# A nanobody at a helix and strand of an Lrp/AsnC regulator

The surface this nanobody covers is a short stretch of helix and a neighboring strand, where lysines and glutamates lie among hydrophobic side chains. It belongs to an Lrp/AsnC family transcriptional regulator from a Candidatus Bathyarchaeota archaeon. Every structure and binding outcome here comes from computation, not experiment.

Target sequence: MKFISSQCYLNIGLEAIILVRVSSSFQGNIEKVLKISGVKKVYELTGDIDLLIEVEASSETDLRRIVDEILNIKGVESTDTRVILSRMVK

Starting nanobody: EVQLAESGGGLVEPGGSLRLSCAASGRGVRILSMGWGRQAPGKQRELVATIWGDGSIEYVDSVKGRFTISRDNAKNTVYLQMNSLKPEDTAVYYCNAIFRNSSGVYLLSWGQGTQVTVSS

Predicted complex (target, then binder):
């Protein structure tokens, strides 16, 4: 009951992906993204979204911090954050 | 993916010096940046020094003029020369590397850490 709830609460971090559009002035700033605490992986994408960033955040406030730090990087034009509800892996 | 092998930590008196080293290795990876972070007990890990992929260097303000980061690109090895050590520098020091893996994904890896203790 409360032990399982406490354990689940302690293990509930927010996992999210952040879809990012960048300008040409972003060149070389993937390294800056990866140095933001909570950023796990960065993927370059084809199409109209340039990056997919996997993040772990300890709270909604922490997720907002990560998003704000990404938006402050030169060349970042927009972000779209999606909290991951579940993950299925083979 | 990337293995980071740290060395050089230890116990030193205030005003002393230590040199940390860290070699990065991995199959099918391209190392971009290397650097150091540290974590003191009860505190959040902080970045200390970074050599970025373009060769530029950044330090946290508290170590400027005392610490020097350098890199041997042929060996994918980064060094941190720590001079004029203070008790506030006591922490576990972690090597880090940013790399692109064989699948084209950009990642940051941290080493296991080496303890630096500065005490009188």
């Amino acid at each position: 009951m409360k032990f399982i709830s406490s354990q689940c609460y302690l293990n509930i971090g927010l996992e999210a992906i952040i879809l990012v559009r960048v300008s040409s002035s972003f060149q070389g700033n993937i390294e800056k993204v990866l140095k933001i605490s909570g950023v796990k992986k960065v993927y370059e994408l084809t199409g109209d979204i340039d990056l997919l960033i996997e993040v772990e955040a300890s709270s909604e406030t922490d997720l907002r911090r990560i998003v704000d730090e990404i938006l402050n990087i030169k060349g970042v034009e927009s972000t779209d954050t999606r909290v991951i509800l579940s993950r299925m892996v083979k | 993916e990337v293995q980071l092998a740290e060395s050089g930590g230890g116990l030193v008196e205030p005003g002393g010096s230590l040199r940390l080293s860290c070699a990065a290795s991995g199959r099918g990876v391209r190392i971009l940046s290397m650097g150091w972070g540290r974590q003191a007990p009860g505190k959040q890990r902080e970045l200390v020094a970074t050599i970025w992929g373009d060769g530029s260097i950044e330090y946290v303000d508290s170590v400027k003029g005392r610490f020097t980061i350098s890199r041997d690109n042929a060996k994918n090895t980064v060094y941190l020369q720590m001079n004029s050590l203070k008790p506030e520098d006591t922490a576990v020091y972690y090597c880090n590397a940013i790399f692109r893996n064989s699948s084209g994904v950009y990642l940051l890896s941290w080493g296991q850490g080496t303890q630096v203790t500065v005490s009188s």

Numbering runs sequentially along each chain, not by an antibody scheme. The target's helical surface presents I30, E31, K32, L34 and K35, and its strand runs from K40 to E44. The binder's CDR1 and CDR2 face the helix, while CDR3 spans helix and strand. Each trial swaps binder residues in the current lead, at first the starting design, and is compared with it.

## The helix face and the strand beside it

Trial 1 makes the CDR2 swap W52L, and predicted affinity falls. The tryptophan lies across target E31, K32 and K35, whereas the smaller leucine only grazes E31 and K35. Binder E58 also loses its salt bridge to target K32, and binder N96 its hydrogen bond to target K35. Leucine seems to give up surface coverage without offering a polar contact in return.

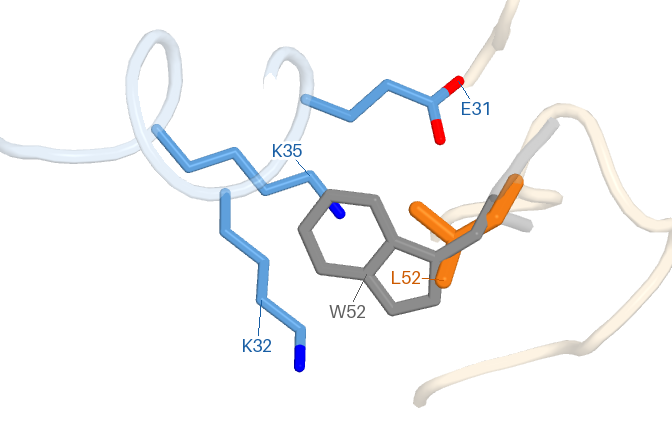
W52L beside target E31, K32 and K35, with the old side chain gray, the new one orange and target residues blue. In every panel, a dashed line is a polar contact in that particular model; the text counts only contacts that most of the models share.

Trial 2 tries I98L in CDR3, and predicted affinity is far lower. Isoleucine rests against target E31, L34 and K35, but with leucine the binder cannot be placed reliably. The two are isomers that branch at different carbons, which suggests that shape matters here.

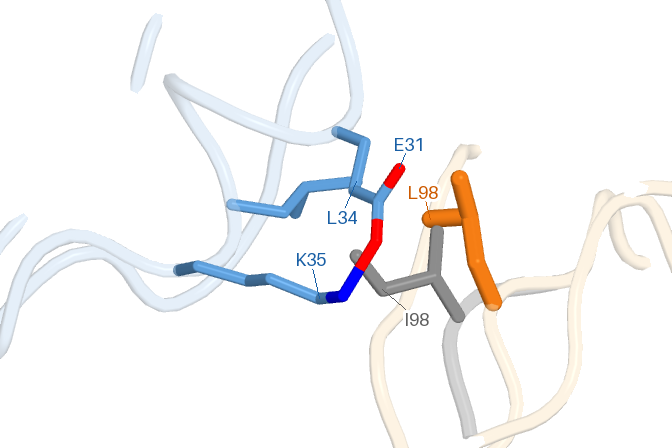
I98L with target E31, L34 and K35.

Trial 3 pairs W52D with L107E in CDR3, and predicted affinity rises. D52 keeps contact with target E31, despite their like charges, and forms a salt bridge with target K35. E107 lies against target K41, as the leucine did. Binder T50 now packs against K35, while the E58–K32 and N96–K35 links disappear. Added negative charge plausibly suits this lysine-rich surface, but neither swap can be credited alone. Both enter the current lead.

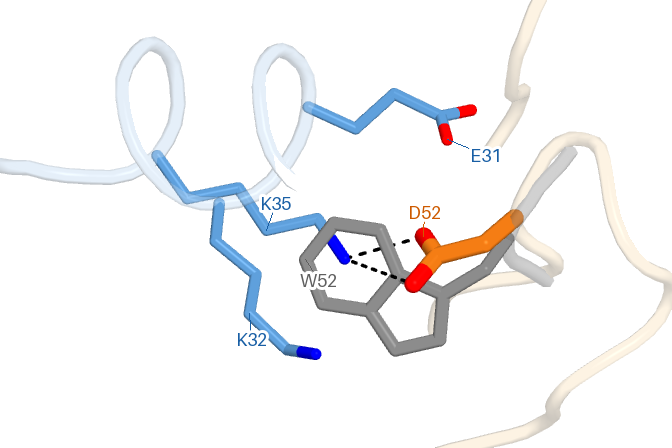
W52D with target E31, K32 and K35.

## Around target E31

With L32H in CDR1, trial 4 sees predicted affinity fall sharply. Leucine sits against target E31, and the histidine variant has no dependable bound arrangement. A flat, polar ring may fit this spot poorly.

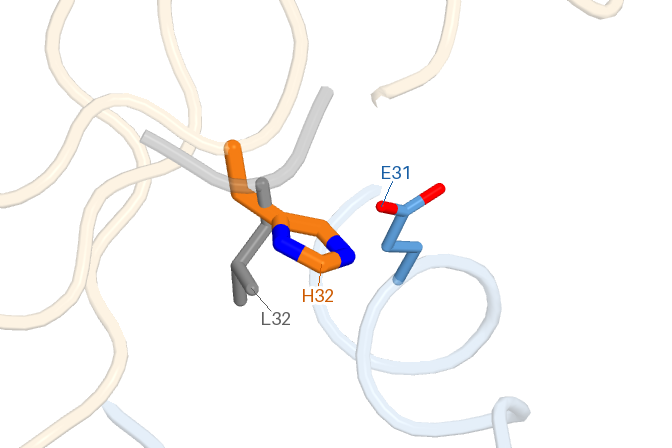
L32H next to target E31.

Trial 5 introduces G53S in CDR2, and predicted affinity is higher. Glycine reaches target E31 only through a backbone hydrogen bond. Serine keeps that bond and adds another from its hydroxyl, a small donor well suited to a carboxylate, which probably explains the gain. S53 joins the current lead.

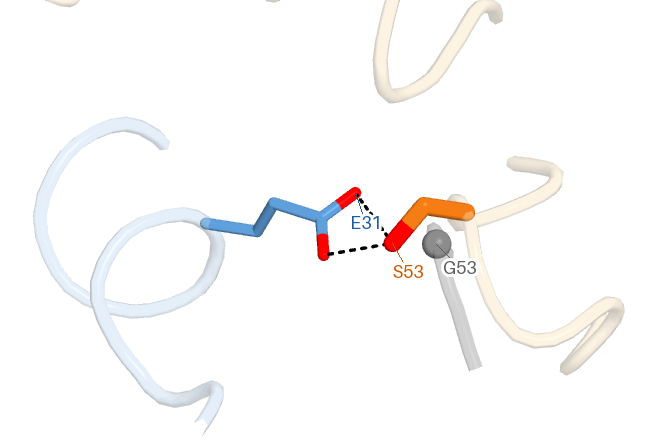
G53S next to target E31.

In trial 6, L32F is computed to be unfavorable. Although larger than leucine, phenylalanine makes only glancing contact with target E31. Its rigid ring may be unable to settle where the leucine does.

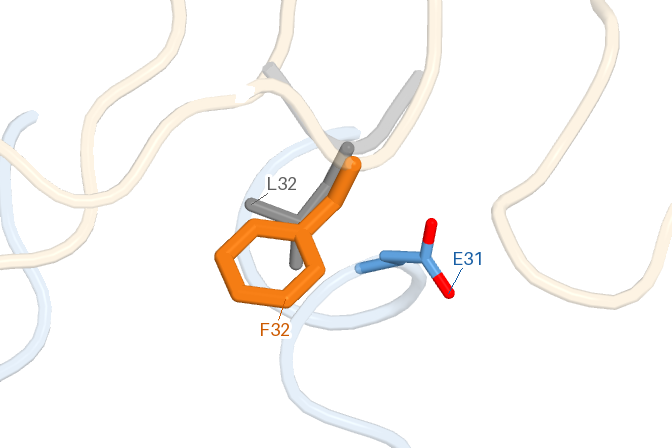
L32F next to target E31.

Trial 7 makes the CDR1 swap S33K, and predicted affinity drops steeply. Serine only brushes target E31. Lysine could in principle pair with that glutamate, yet no trustworthy complex emerges, perhaps because the long side chain lacks room.

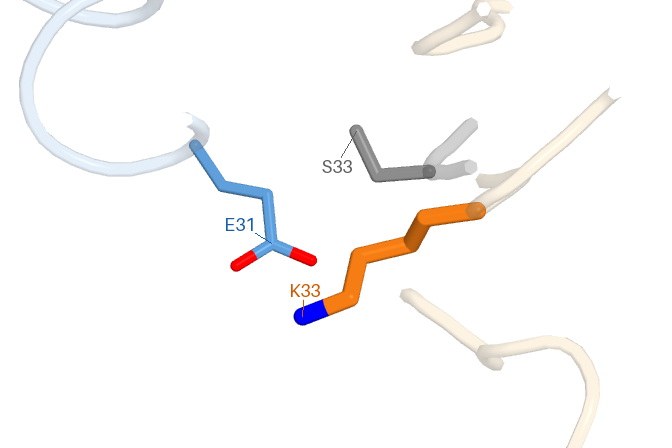
S33K next to target E31.

For L32I, in trial 8, predicted affinity is lower. Isoleucine rests on target E31 just as leucine does, so the contacts do not explain the difference.

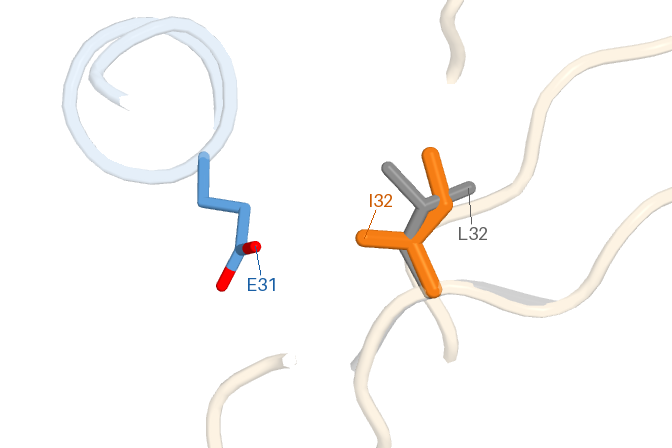
L32I next to target E31.

## CDR3 along the strand

Trial 9 combines E107M and L108Y, and predicted affinity falls. Methionine keeps the contact with target K41. Where L108 skims target L34 and K40, tyrosine packs against both and hydrogen-bonds to K40 and the backbone of target V39. Binder S33 and Y106 also gain packing, on target E31 and V42 respectively. More contacts evidently need not mean a better design. Losing the charge at 107 may outweigh them, though this pair cannot establish that.

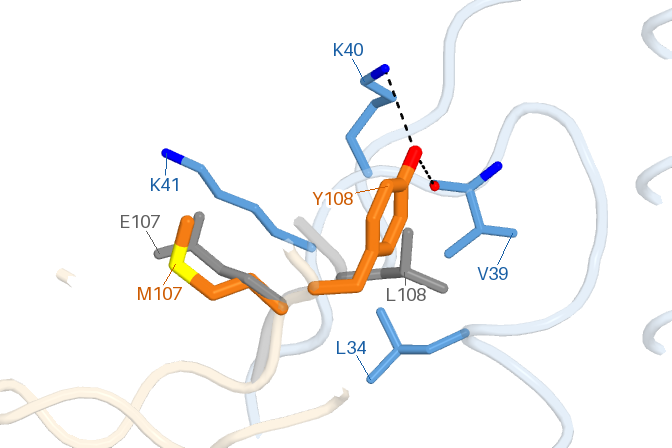
L108Y and E107M with target L34, V39, K40 and K41.

Trial 10 tests E107T alone, and the swap is computed to be unfavorable. Glutamate lies along target K41, while threonine makes only faint contact with target L34, K40 and K41. Its shorter reach, its lack of charge or both could be responsible.

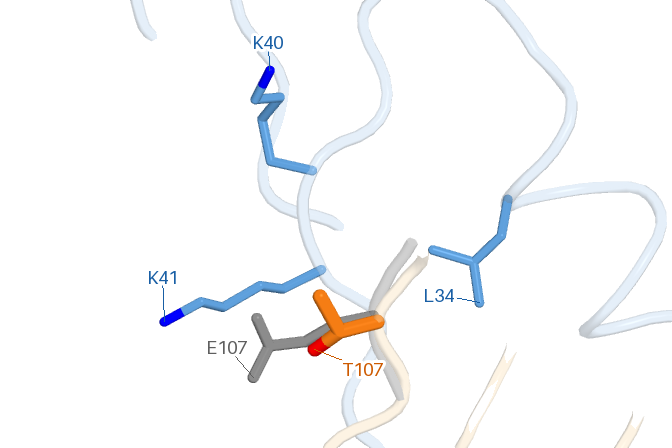
E107T with target L34, K40 and K41.

## Target K35 and the strand edge

In trial 11, T50Y in CDR2 comes with I98N, and predicted affinity is much lower. In the current lead both residues touch target K35, and I98 also covers target E31 and L34. The variant yields no reliable binding geometry. Tyrosine may crowd the helix, or asparagine may be too polar beside L34, and the two effects cannot be separated.

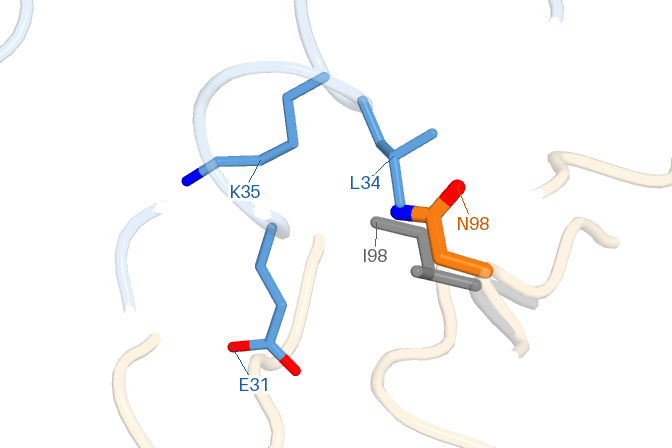
I98N with target E31, L34 and K35.

Trial 12 joins T50E to the CDR3 swap Y106W, a pair computed to be strongly unfavorable. E50 keeps the packing on target K35 and adds a salt bridge to it. W106 retains the tyrosine's contact with target I30, its backbone hydrogen bond with V42 and its hydrogen bond to E44, but trades packing on E44 for V42. Binder R100 gains a salt bridge with E44, while binder L47 loses its packing on K35 and D52 its packing on E31. The helix contacts may be disturbed, but these changes do not clearly explain so large a drop.

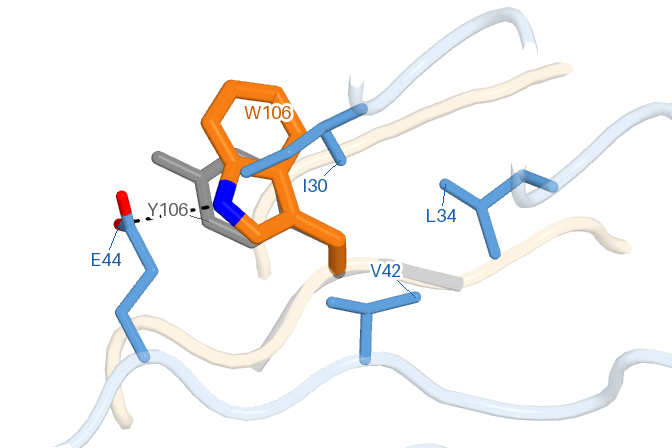
Y106W with target I30, L34, V42 and E44.

## Contacts spanning helix and strand

Trial 13 makes the swap L32V, and predicted affinity falls a long way. Valine still touches target E31, but binder I98 loses its packing on target K35, and binder Y106 its hydrogen bond to target E44. A shorter side chain in CDR1 may therefore shift how CDR3 sits.

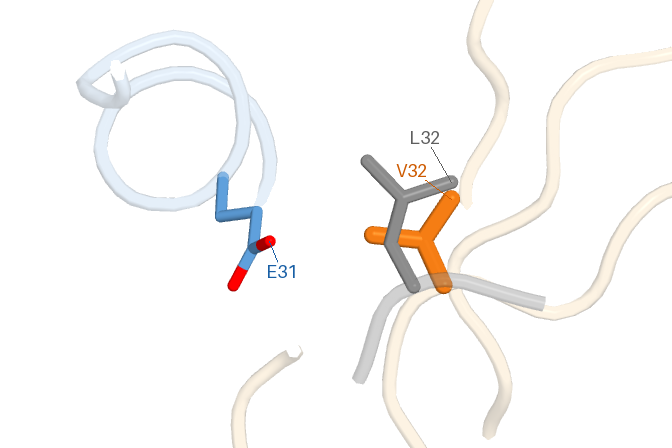
L32V next to target E31.

With E107Y and L108I in trial 14, predicted affinity is far lower. Tyrosine keeps the contact with target K41, and isoleucine packs on target L34, which L108 only skims. However, binder L32 comes away from target E31. The lost charge at 107 and a shifted fit are both possible causes, and neither swap is isolated.

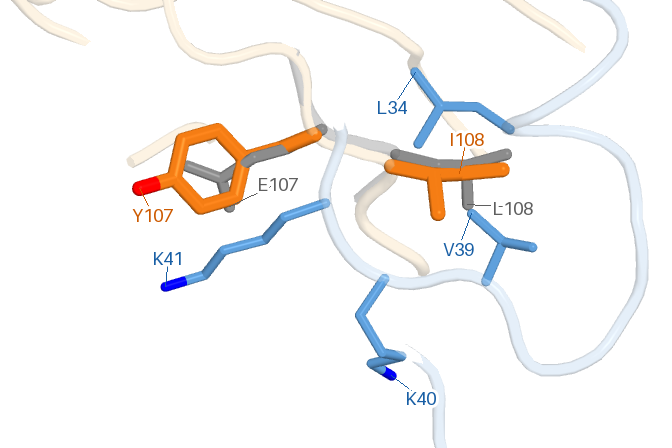
E107Y and L108I with target L34, V39, K40 and K41.

## CDR2 against the helix

Trial 15 reverses a charge with D52K, which is computed to be highly unfavorable. Lysine replaces the like-charge pairing at target E31 with a salt bridge, but gives up the bridge to target K35. Binder L32 and T50 lose their packing on E31 and K35 respectively, and binder S53 loses its backbone bond to E31. Relieving one apparent repulsion seems to cost the surrounding network.

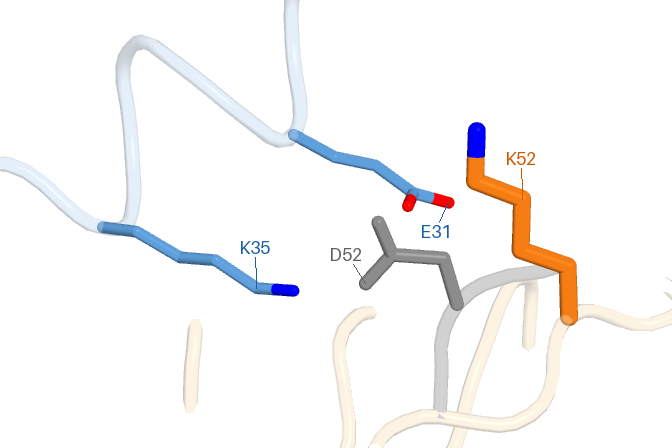
D52K with target E31 and K35.

In trial 16, S53D makes predicted affinity fall sharply. Serine hydrogen-bonds to target E31 through both backbone and side chain, whereas aspartate holds no lasting target contact. Binder D52 also loses its packing on E31. Replacing a donor with another negative charge probably repels the glutamate.

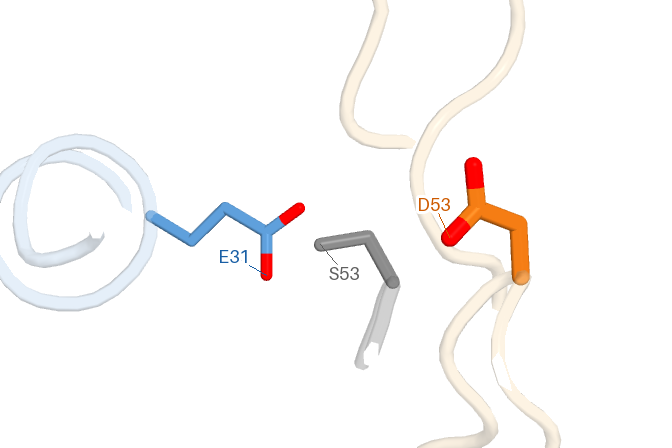
S53D next to target E31.

## Beside target K40 and K41

Trial 17 removes a side chain with E107G, and predicted affinity is much lower. The contact with target K41 goes, leaving only light touches on target L34 and K40. Binder D52, I98 and Y106 also lose contacts with target E31, K35 and E44 respectively. Glycine's flexibility may loosen the loop, adding to the loss of reach and charge.

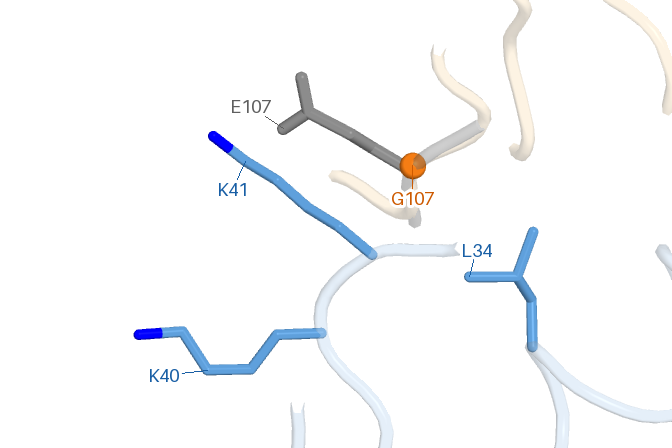
E107G with target L34, K40 and K41.

Trial 18 introduces L108P, and predicted affinity is essentially unchanged. Proline packs on target K40, which leucine only grazes, and binder Y106 gains contact with target L34 and V42. These additions bring no clear benefit, so the current lead keeps L108.

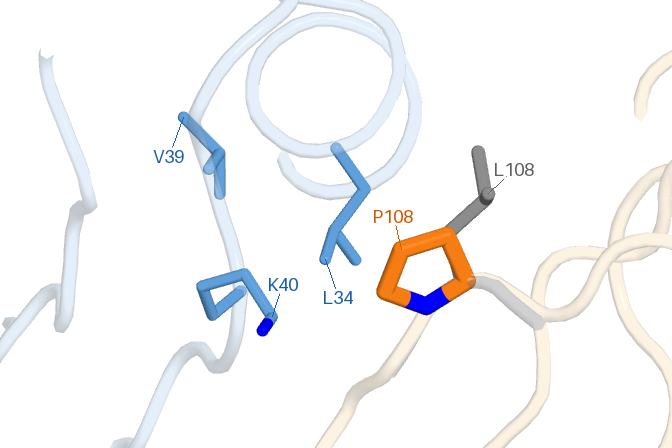
L108P with target L34, V39 and K40.

## The whole interface

The best design overall is the one from trial 5, carrying W52D, G53S and L107E. Its predicted affinity is far higher than that of the starting nanobody, and its interface is modelled with confidence.

Final nanobody: EVQLAESGGGLVEPGGSLRLSCAASGRGVRILSMGWGRQAPGKQRELVATIDSDGSIEYVDSVKGRFTISRDNAKNTVYLQMNSLKPEDTAVYYCNAIFRNSSGVYELSWGQGTQVTVSS

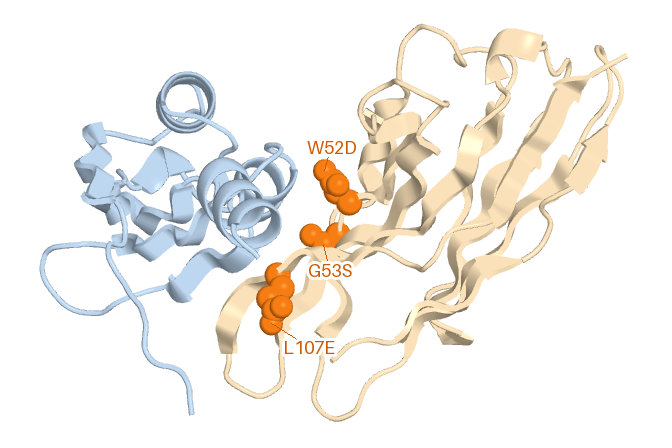
The final complex, with the target pale blue, the binder pale orange and the side chains that differ from the start as orange spheres.

On the helix, the predictions favor a binder that surrounds target E31 and K35. E31 takes hydrogen bonds from a small donor, binder S53, and packing from binder L32, where leucine outperforms histidine, phenylalanine, isoleucine and valine. K35 pairs with the acidic binder residues D52 and E58 and rests against L47, T50 and I98. Position 98, which also covers target L34, appears to need isoleucine's particular hydrophobic shape.

On the strand, the favored design places binder V105 against target K41 and Y43, while binder Y106 packs on target I30 and E44 and hydrogen-bonds to E44 and the V42 backbone. A long, acidic side chain at 107, beside K41, fares best among those tried, and 108 tolerates either leucine or proline. The predictions argue against lysine at binder 33 or 52, aspartate at 53 and short side chains at 107. They also caution against swaps that gain a local contact while loosening the existing hold on E31 and K35.